The starting design is a nanobody that lies across a mostly helical face of its target, a DUF1320 domain-containing protein from a Nitrososphaeria archaeon.

Target sequence: MYGSVEEVKVRLGMDVNDPTHDRTIVSFIEEADALIDAVLEANGIRTPLEDPPGRVRKLSSTIASLLFVAWRSQRRDDVVTYLRSVREELRAFAEDLRSRAGIELTGETD

Starting design: DVQLVESGGGLVQPGGSLRLSCAASESISIFAVMAWYRQGPGEQRELVAVIAPFDFTDYADSVKGRFTISRDNAKNMVYLLMSNLRPEDTAVYYCNRYKGRPWGQGTQVTVSS

Predicted complex (target, then binder):
């Protein structure tokens, strides 16, 4: 899991020690991670990421939080707009990773 | 386990179109991430299209602008509309939940003159 149940609860204003929604939150983190991994794979990156950077971990928890809210309240407009920005951010991240991998494959030193 | 059955493949000329279908044996969550994959002869299976909640979609660079993924949750269906087909699109196409198992038998698409 890239995201965390604790971070999702904090974003949703929930008591971190209240387990009532834990399984539902885990389910949405799994769907958030599936979305992230699918975009990365479409852009040439192998998944899952072994050591996901903080920006990816934060994206997972943010997406999961928005999916949870959409599930409860059926608000769609904010989620769609955010997911478009997530796609662009992940495409840029994938391009950055491909550039670094290409440099490493050519034998260049850091 | 949800069973997924791919269909709609066939032999088509370069520049042609096909619509692949993926029938699920039971309801698919509207929050599920669904994907089409393909595997050419001697190649690794690669992701070609993804559909995520609220009809968010993304595509491999090799198929952008030519393929369209969609779904109809009421019918438990996922589709891949393929246009302007090229010989390099020749593969067995698989539908699944993203990183789901097991894989179905797939549907063969052959693009040849």
């Amino acid at each position: 899991m890239y995201g965390s149940v604790e971070e999702v609860k904090v974003r949703l204003g929930m008591d971190v020690n209240d387990p009532t929604h834990d399984r539902t939150i885990v389910s949405f983190i799994e769907e958030a991670d599936a979305l992230i991994d699918a975009v990365l794979e479409a852009n040439g990156i192998r998944t899952p990421l072994e050591d996901p950077p903080g920006r990816v971990r934060k994206l997972s928890s943010t997406i999961a939080s928005l999916l949870f809210v959409a599930w409860r309240s059926q608000r769609r407009d904010d989620v769609v707009t955010y997911l478009r920005s997530v796609r662009e951010e992940l495409r840029a991240f994938a391009e950055d990773l491909r550039s670094r991998a290409g440099i490493e494959l050519t034998g260049e030193t850091d | 386990d949800v069973q997924l059955v791919e269909s709609g493949g066939g032999l088509v000329q370069p520049g042609g179109s096909l619509r692949l279908s993926c029938a699920a044996s039971e309801s698919i969550s509207i929050f599920a991430v669904m994907a089409w994959y393909r595997q050419g002869p001697g190649e690794q299976r690669e992701l070609v299209a993804v559909i995520a909640p609220f009809d968010f979609t993304d595509y491999a660079d090799s198929v952008k602008g030519r393929f369209t993924i969609s779904r109809d949750n009421a019918k438990n269906m996922v589709y891949l509309l393929m246009s302007n087909l090229r010989p390099e699109d020749t593969a067995v196409y698989y539908c699944n939940r993203y990183k789901g198992r097991p894989w179905g038998q797939g549907t063969q698409v052959t693009v040849s003159s």

Numbering is sequential along each chain. The binder's CDR2 sets Phe54 and Phe56 on a largely hydrophobic patch, CDR1 rests near target Glu31, and CDR3 meets target Asp37 and Glu41. All structures and binding effects here are computed, not measured. Below, swapped residues are always the binder's, and the residues they touch are the target's.

## Candidate 1

Q: Asp58 in CDR2 rests on Val39 and Arg87 and forms a salt bridge with Arg91. What does Asp58 to Glu do?

A: Predicted affinity rises, and this becomes the current lead. Glu58 keeps Val39 and the salt bridge and adds a hydrogen bond to Asn43. Its extra carbon may place the charge more comfortably.

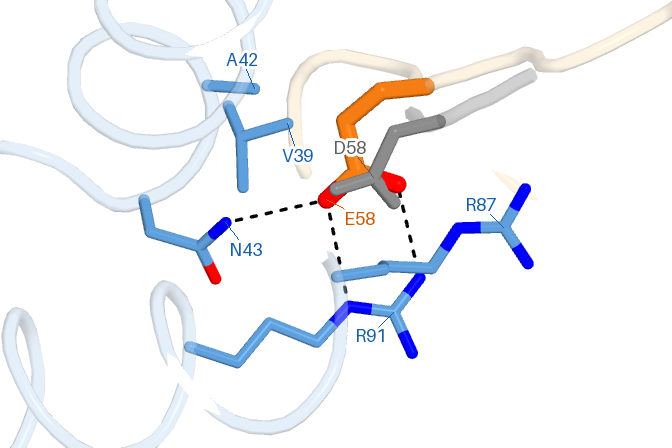
Asp58 to Glu near Val39, Asn43 and Arg91, with the old side chain gray, the new orange and target residues blue. The close-ups each come from a single predicted structure, whose polar contacts are dashed; the text follows the consensus of the predictions, so the two can differ.

## Candidate 2

Q: In CDR1, Ala32 grazes Glu31, while Val33 bonds to it through the backbone and touches Ala34 and Leu35. What about Ala32 to Leu with Val33 to Ala?

A: Predicted binding is reduced. Leu32 adds no contact, and Ala33 loses Ala34 and Leu35, probably because it is too short.

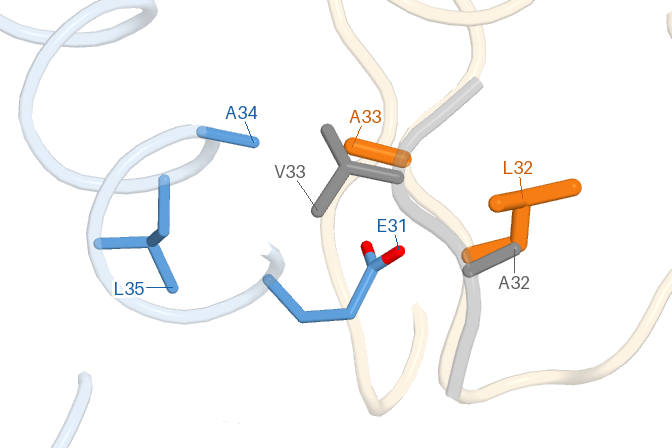
Ala32 to Leu and Val33 to Ala near Glu31, Ala34 and Leu35.

## Candidate 3

Q: At the same spot, what if Val33 to Ala comes with Ala32 to Gly?

A: Predicted affinity falls. Ala33 only brushes Glu31 and Ala34, and the backbone bond is gone. Lost hydrophobic contact again seems likely to matter.

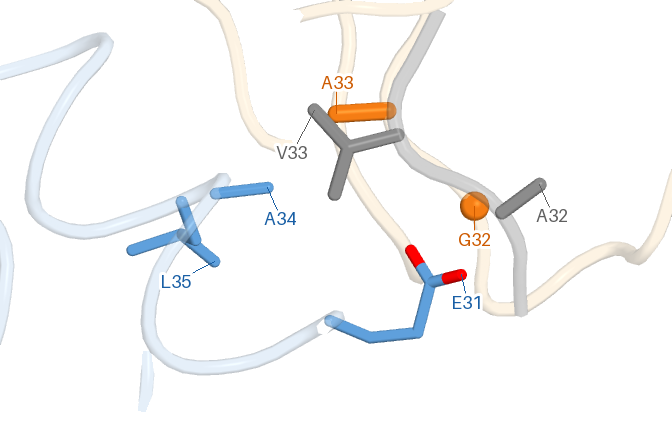
Ala32 to Gly and Val33 to Ala near Glu31, Ala34 and Leu35.

## Candidate 4

Q: How does Val33 to Asn fare against Ala34 and Leu35?

A: It is predicted to bind worse. Asn33 touches both and adds hydrogen bonds to Glu31, but binder Phe56 slips off Leu35 and Val39. A polar amide may suit this greasy surface poorly.

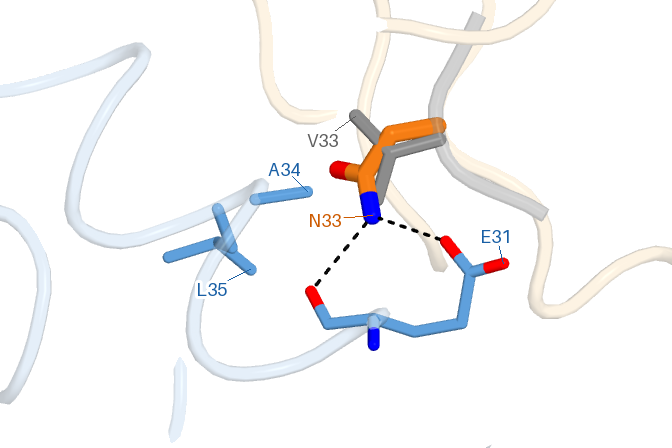
Val33 to Asn near Glu31, Ala34 and Leu35.

## Candidate 5

Q: Phe56 shares Leu35 with binder Val33 and also covers Val39, Leu83 and Arg87. What follows from Val33 to Tyr with Phe56 to Ile?

A: Predicted affinity falls sharply. Tyr33 keeps its neighbours, but Ile56 holds only Leu83. Losing the broad ring may be responsible, though tyrosine's bulk could contribute.

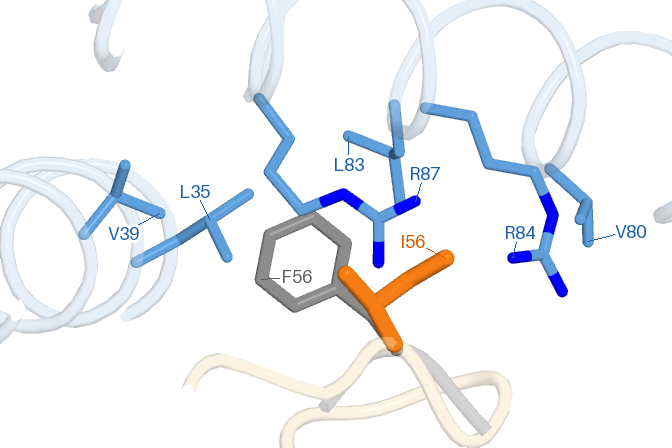
Phe56 to Ile near Leu35, Val39, Leu83 and Arg87.

## Candidate 6

Q: Glu58 bonds to Asn43 and Arg91, and Tyr59 skims Ala42. What about Glu58 to Trp with Tyr59 to Phe?

A: The pair is predicted to be strongly deleterious. Trp58 lies on Leu35, Val39 and Arg87, which apparently cannot make up for the lost hydrogen bond and salt bridge.

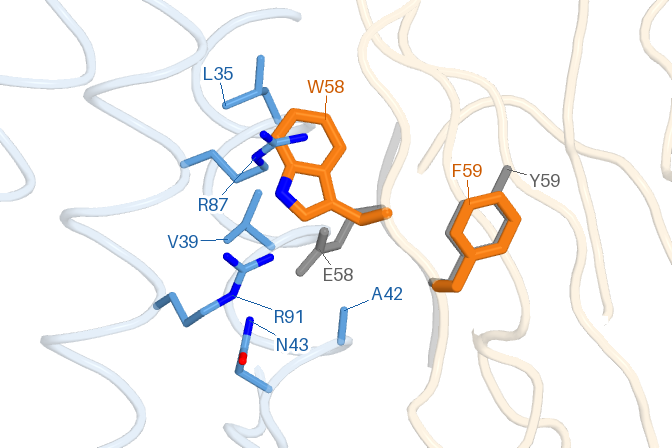
Glu58 to Trp and Tyr59 to Phe near Val39, Ala42 and Arg91.

## Candidate 7

Q: Back beside Glu31, Ala34 and Leu35, what does Ala32 to Gly with Val33 to Ile do?

A: Predicted binding is improved, and both swaps join the current lead. Ile33 holds Ala34 and Leu35, though without the backbone bond. Candidate 3 differs only by having alanine here, so the larger hydrophobic side chain probably fits better.

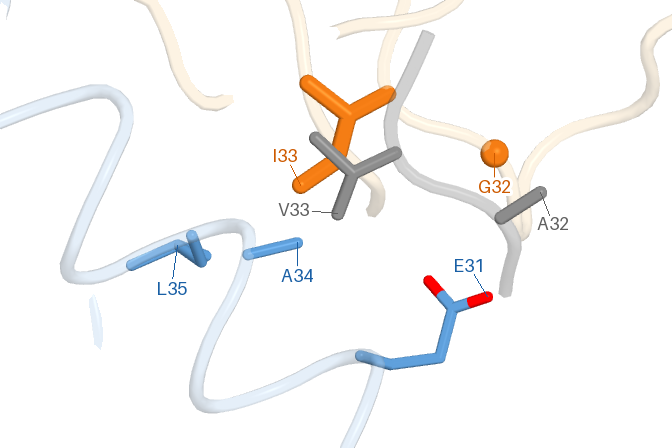
Ala32 to Gly and Val33 to Ile near Glu31, Ala34 and Leu35.

## Candidate 8

Q: Gly32 hardly reaches Glu31, while Phe56 spans the hydrophobic patch. What comes of Gly32 to Lys with Phe56 to Asn?

A: Predicted affinity falls steeply. Lys32 gains a salt bridge with Glu31, but Asn56 contacts only Arg87. Uncovering Leu35, Val39 and Leu83 likely outweighs that gain.

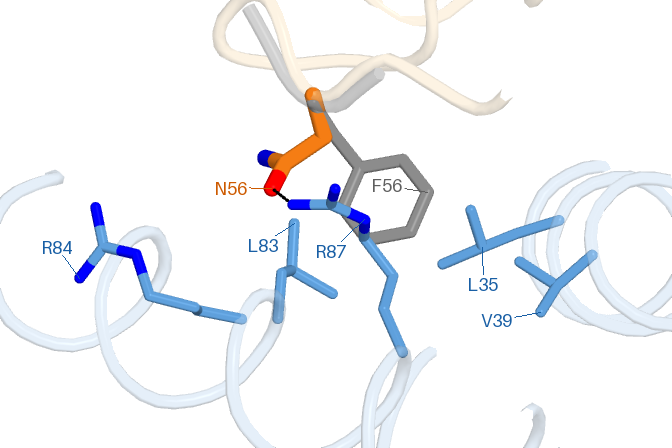
Phe56 to Asn near Leu35, Val39, Leu83 and Arg87.

## Candidate 9

Q: Ile30 in CDR1 has no stable contact, and Glu58 meets Val39, Asn43, Arg87 and Arg91. What about Ile30 to Pro with Glu58 to Asp?

A: This is predicted to bind much worse. Asp58 keeps the salt bridge but loses Asn43. Shorter reach, a loop stiffened by proline, or both may be to blame.

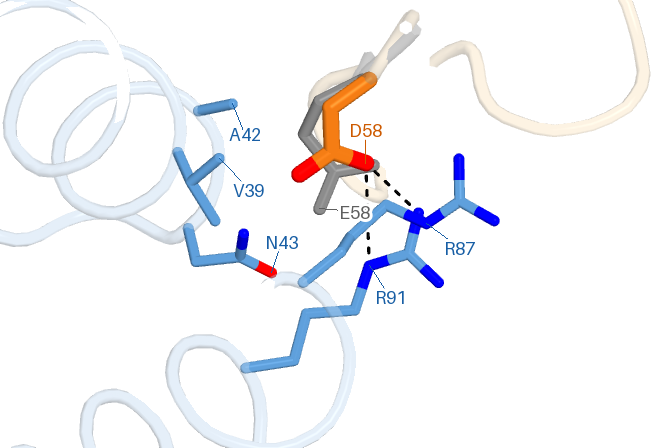
Glu58 to Asp near Val39, Asn43, Arg87 and Arg91.

## Candidate 10

Q: Gly32 sits by Glu31, and Phe54 nestles against Arg76, Val79, Val80 and Leu83. How does Gly32 to Glu with Phe54 to Ala fare?

A: Predicted binding is greatly reduced. Ala54 retains only Val80, and Glu32 puts a negative charge beside Glu31. Lost packing and repulsion may both count.

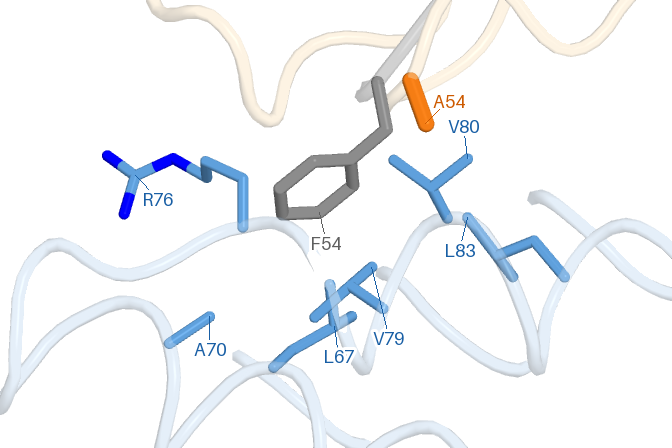
Phe54 to Ala near Arg76, Val79, Val80 and Leu83.

## Candidate 11

Q: In CDR2, Val50 touches Ala38, and the Thr57 backbone bonds to Arg87. What happens with Val50 to Tyr and Thr57 to Tyr?

A: Predicted affinity falls markedly. The backbone bond survives, and Tyr50 spreads onto Leu35 and Val39, but binder Phe56 and Glu58 both lose Val39. The new ring may crowd them out.

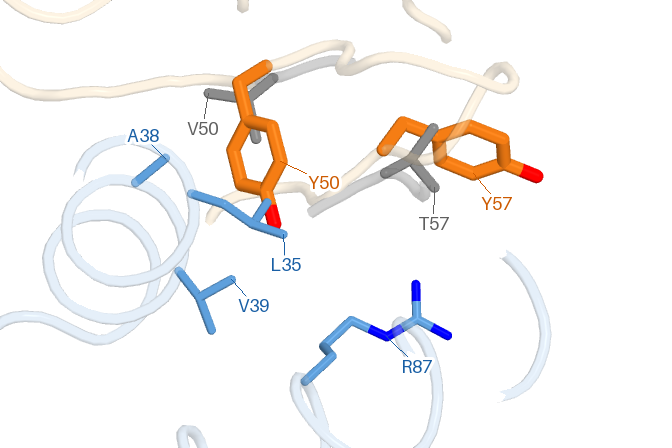
Val50 to Tyr and Thr57 to Tyr near Ala38, Val39 and Arg87.

## Candidate 12

Q: What does Glu58 to Asp do alone, among Val39, Asn43, Arg87 and Arg91?

A: It is predicted to be strongly deleterious. Asp58 keeps both polar bonds this time but leaves Val39, and binder Phe54 loses Leu83. Glutamate's advantage therefore seems to lie in overall fit more than in any one bond.

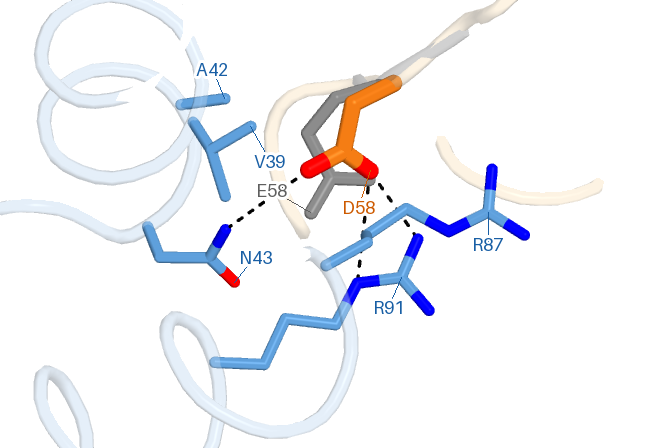
Glu58 to Asp near Val39, Asn43, Arg87 and Arg91.

## Candidate 13

Q: Phe54 lies against Val79 and Val80, and Glu58 pairs with Arg91. What about Phe54 to Leu with Glu58 to Tyr?

A: The candidate is predicted to bind far worse. Its placement on the target is too uncertain for contacts to explain why.

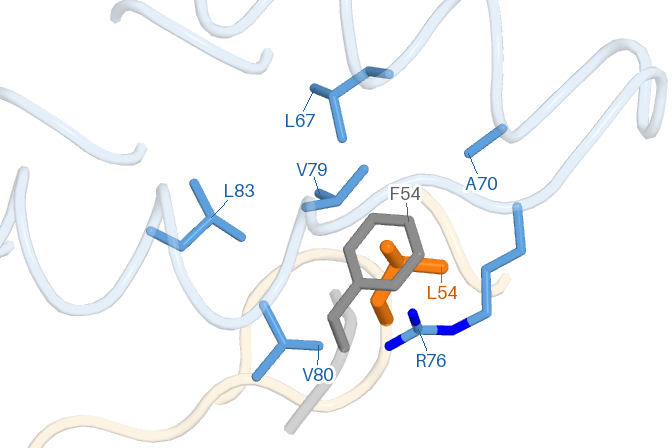
Phe54 to Leu near Arg76, Val79, Val80 and Leu83.

## Candidate 14

Q: Lys99 in CDR3 makes a salt bridge with Asp37 and a hydrogen bond to Thr47. What does Lys99 to His do?

A: Predicted binding is reduced. His99 merely brushes Asp37 and Glu41, probably because it is shorter and mostly uncharged.

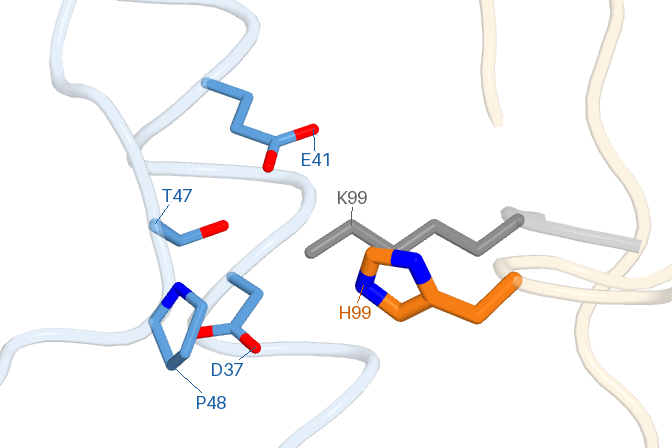
Lys99 to His near Asp37, Glu41 and Thr47.

## Candidate 15

Q: Ile30 has no regular partner, while Phe56 covers Leu35, Val39, Leu83 and Arg87. What follows from Ile30 to Glu with Phe56 to Asp?

A: Predicted affinity falls sharply. Glu30 pairs with Arg76 and Asp56 with Arg87, yet these salt bridges seem a poor trade for the ring's hydrophobic contacts.

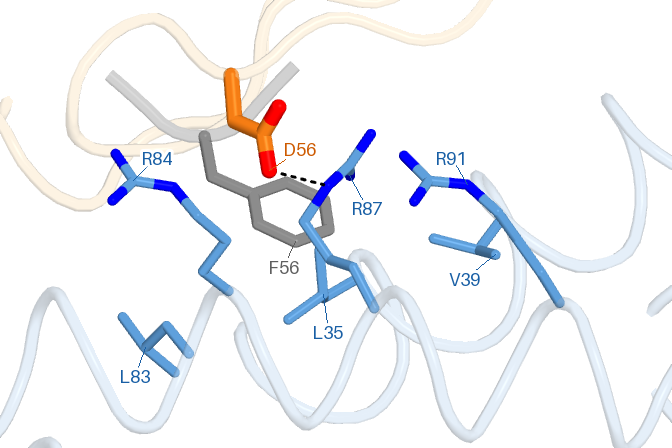
Phe56 to Asp near Leu35, Val39, Leu83 and Arg87.

## Candidate 16

Q: Thr57 bonds to Arg87, and CDR3's Tyr98 lies along Ala34, Asp37 and Ala38 and bonds to Glu41. How about Thr57 to Val with Tyr98 to Asn?

A: The pair is predicted to be deleterious. Val57 loses its backbone bond and Asn98 scarcely reaches Ala34, so either swap could be responsible.

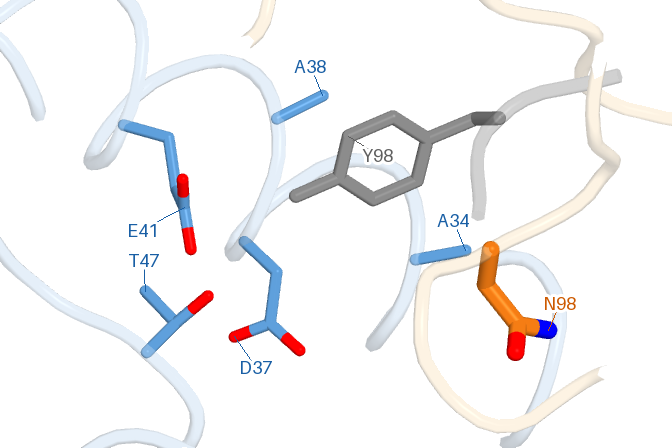
Tyr98 to Asn near Ala34, Asp37, Ala38 and Glu41.

## Candidate 17

Q: Met34 in CDR1 makes no lasting contact, and Pro53 in CDR2 grazes Leu83. What does Met34 to Leu with Pro53 to Ala do?

A: Predicted affinity rises, and both swaps enter the current lead. The contacts are unchanged and do not explain the gain.

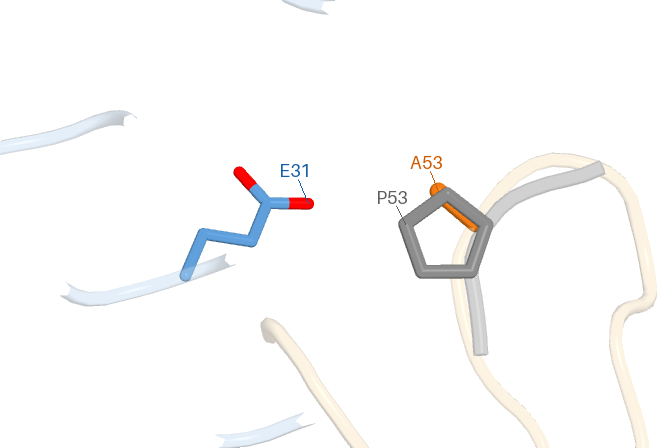
Pro53 to Ala, shown with target Glu31.

## What the target wants

Candidate 17 is the best overall, carrying Ala32 to Gly, Val33 to Ile, Met34 to Leu, Pro53 to Ala and Asp58 to Glu. It is predicted to bind far better than the start, with moderate confidence in its modelled interface.

Final design: DVQLVESGGGLVQPGGSLRLSCAASESISIFGILAWYRQGPGEQRELVAVIAAFDFTEYADSVKGRFTISRDNAKNMVYLLMSNLRPEDTAVYYCNRYKGRPWGQGTQVTVSS

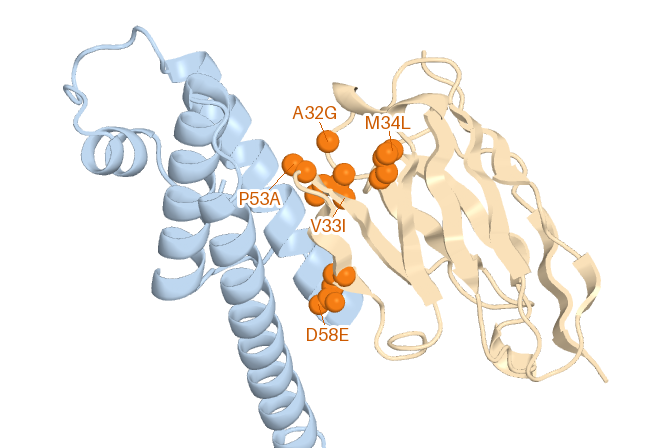
The final complex, with the target pale blue, the binder pale orange and changed side chains as orange spheres.

The predictions favor a hydrophobic centre on the binder: Ile33 on target Ala34 and Leu35, with Phe54 and Phe56 over target Leu35, Val39, Val79, Val80 and Leu83. Around it, they favor glutamate at binder position 58, facing target Asn43 and Arg91, and lysine at 99, facing target Asp37. They also support keeping the binder's small Val50 and aromatic Tyr98, although these, like both phenylalanines, are only tested in paired swaps.

They disfavor alanine or asparagine at binder position 33, a shorter acid or an aromatic ring at 58, and new salt bridges bought by giving up hydrophobic packing.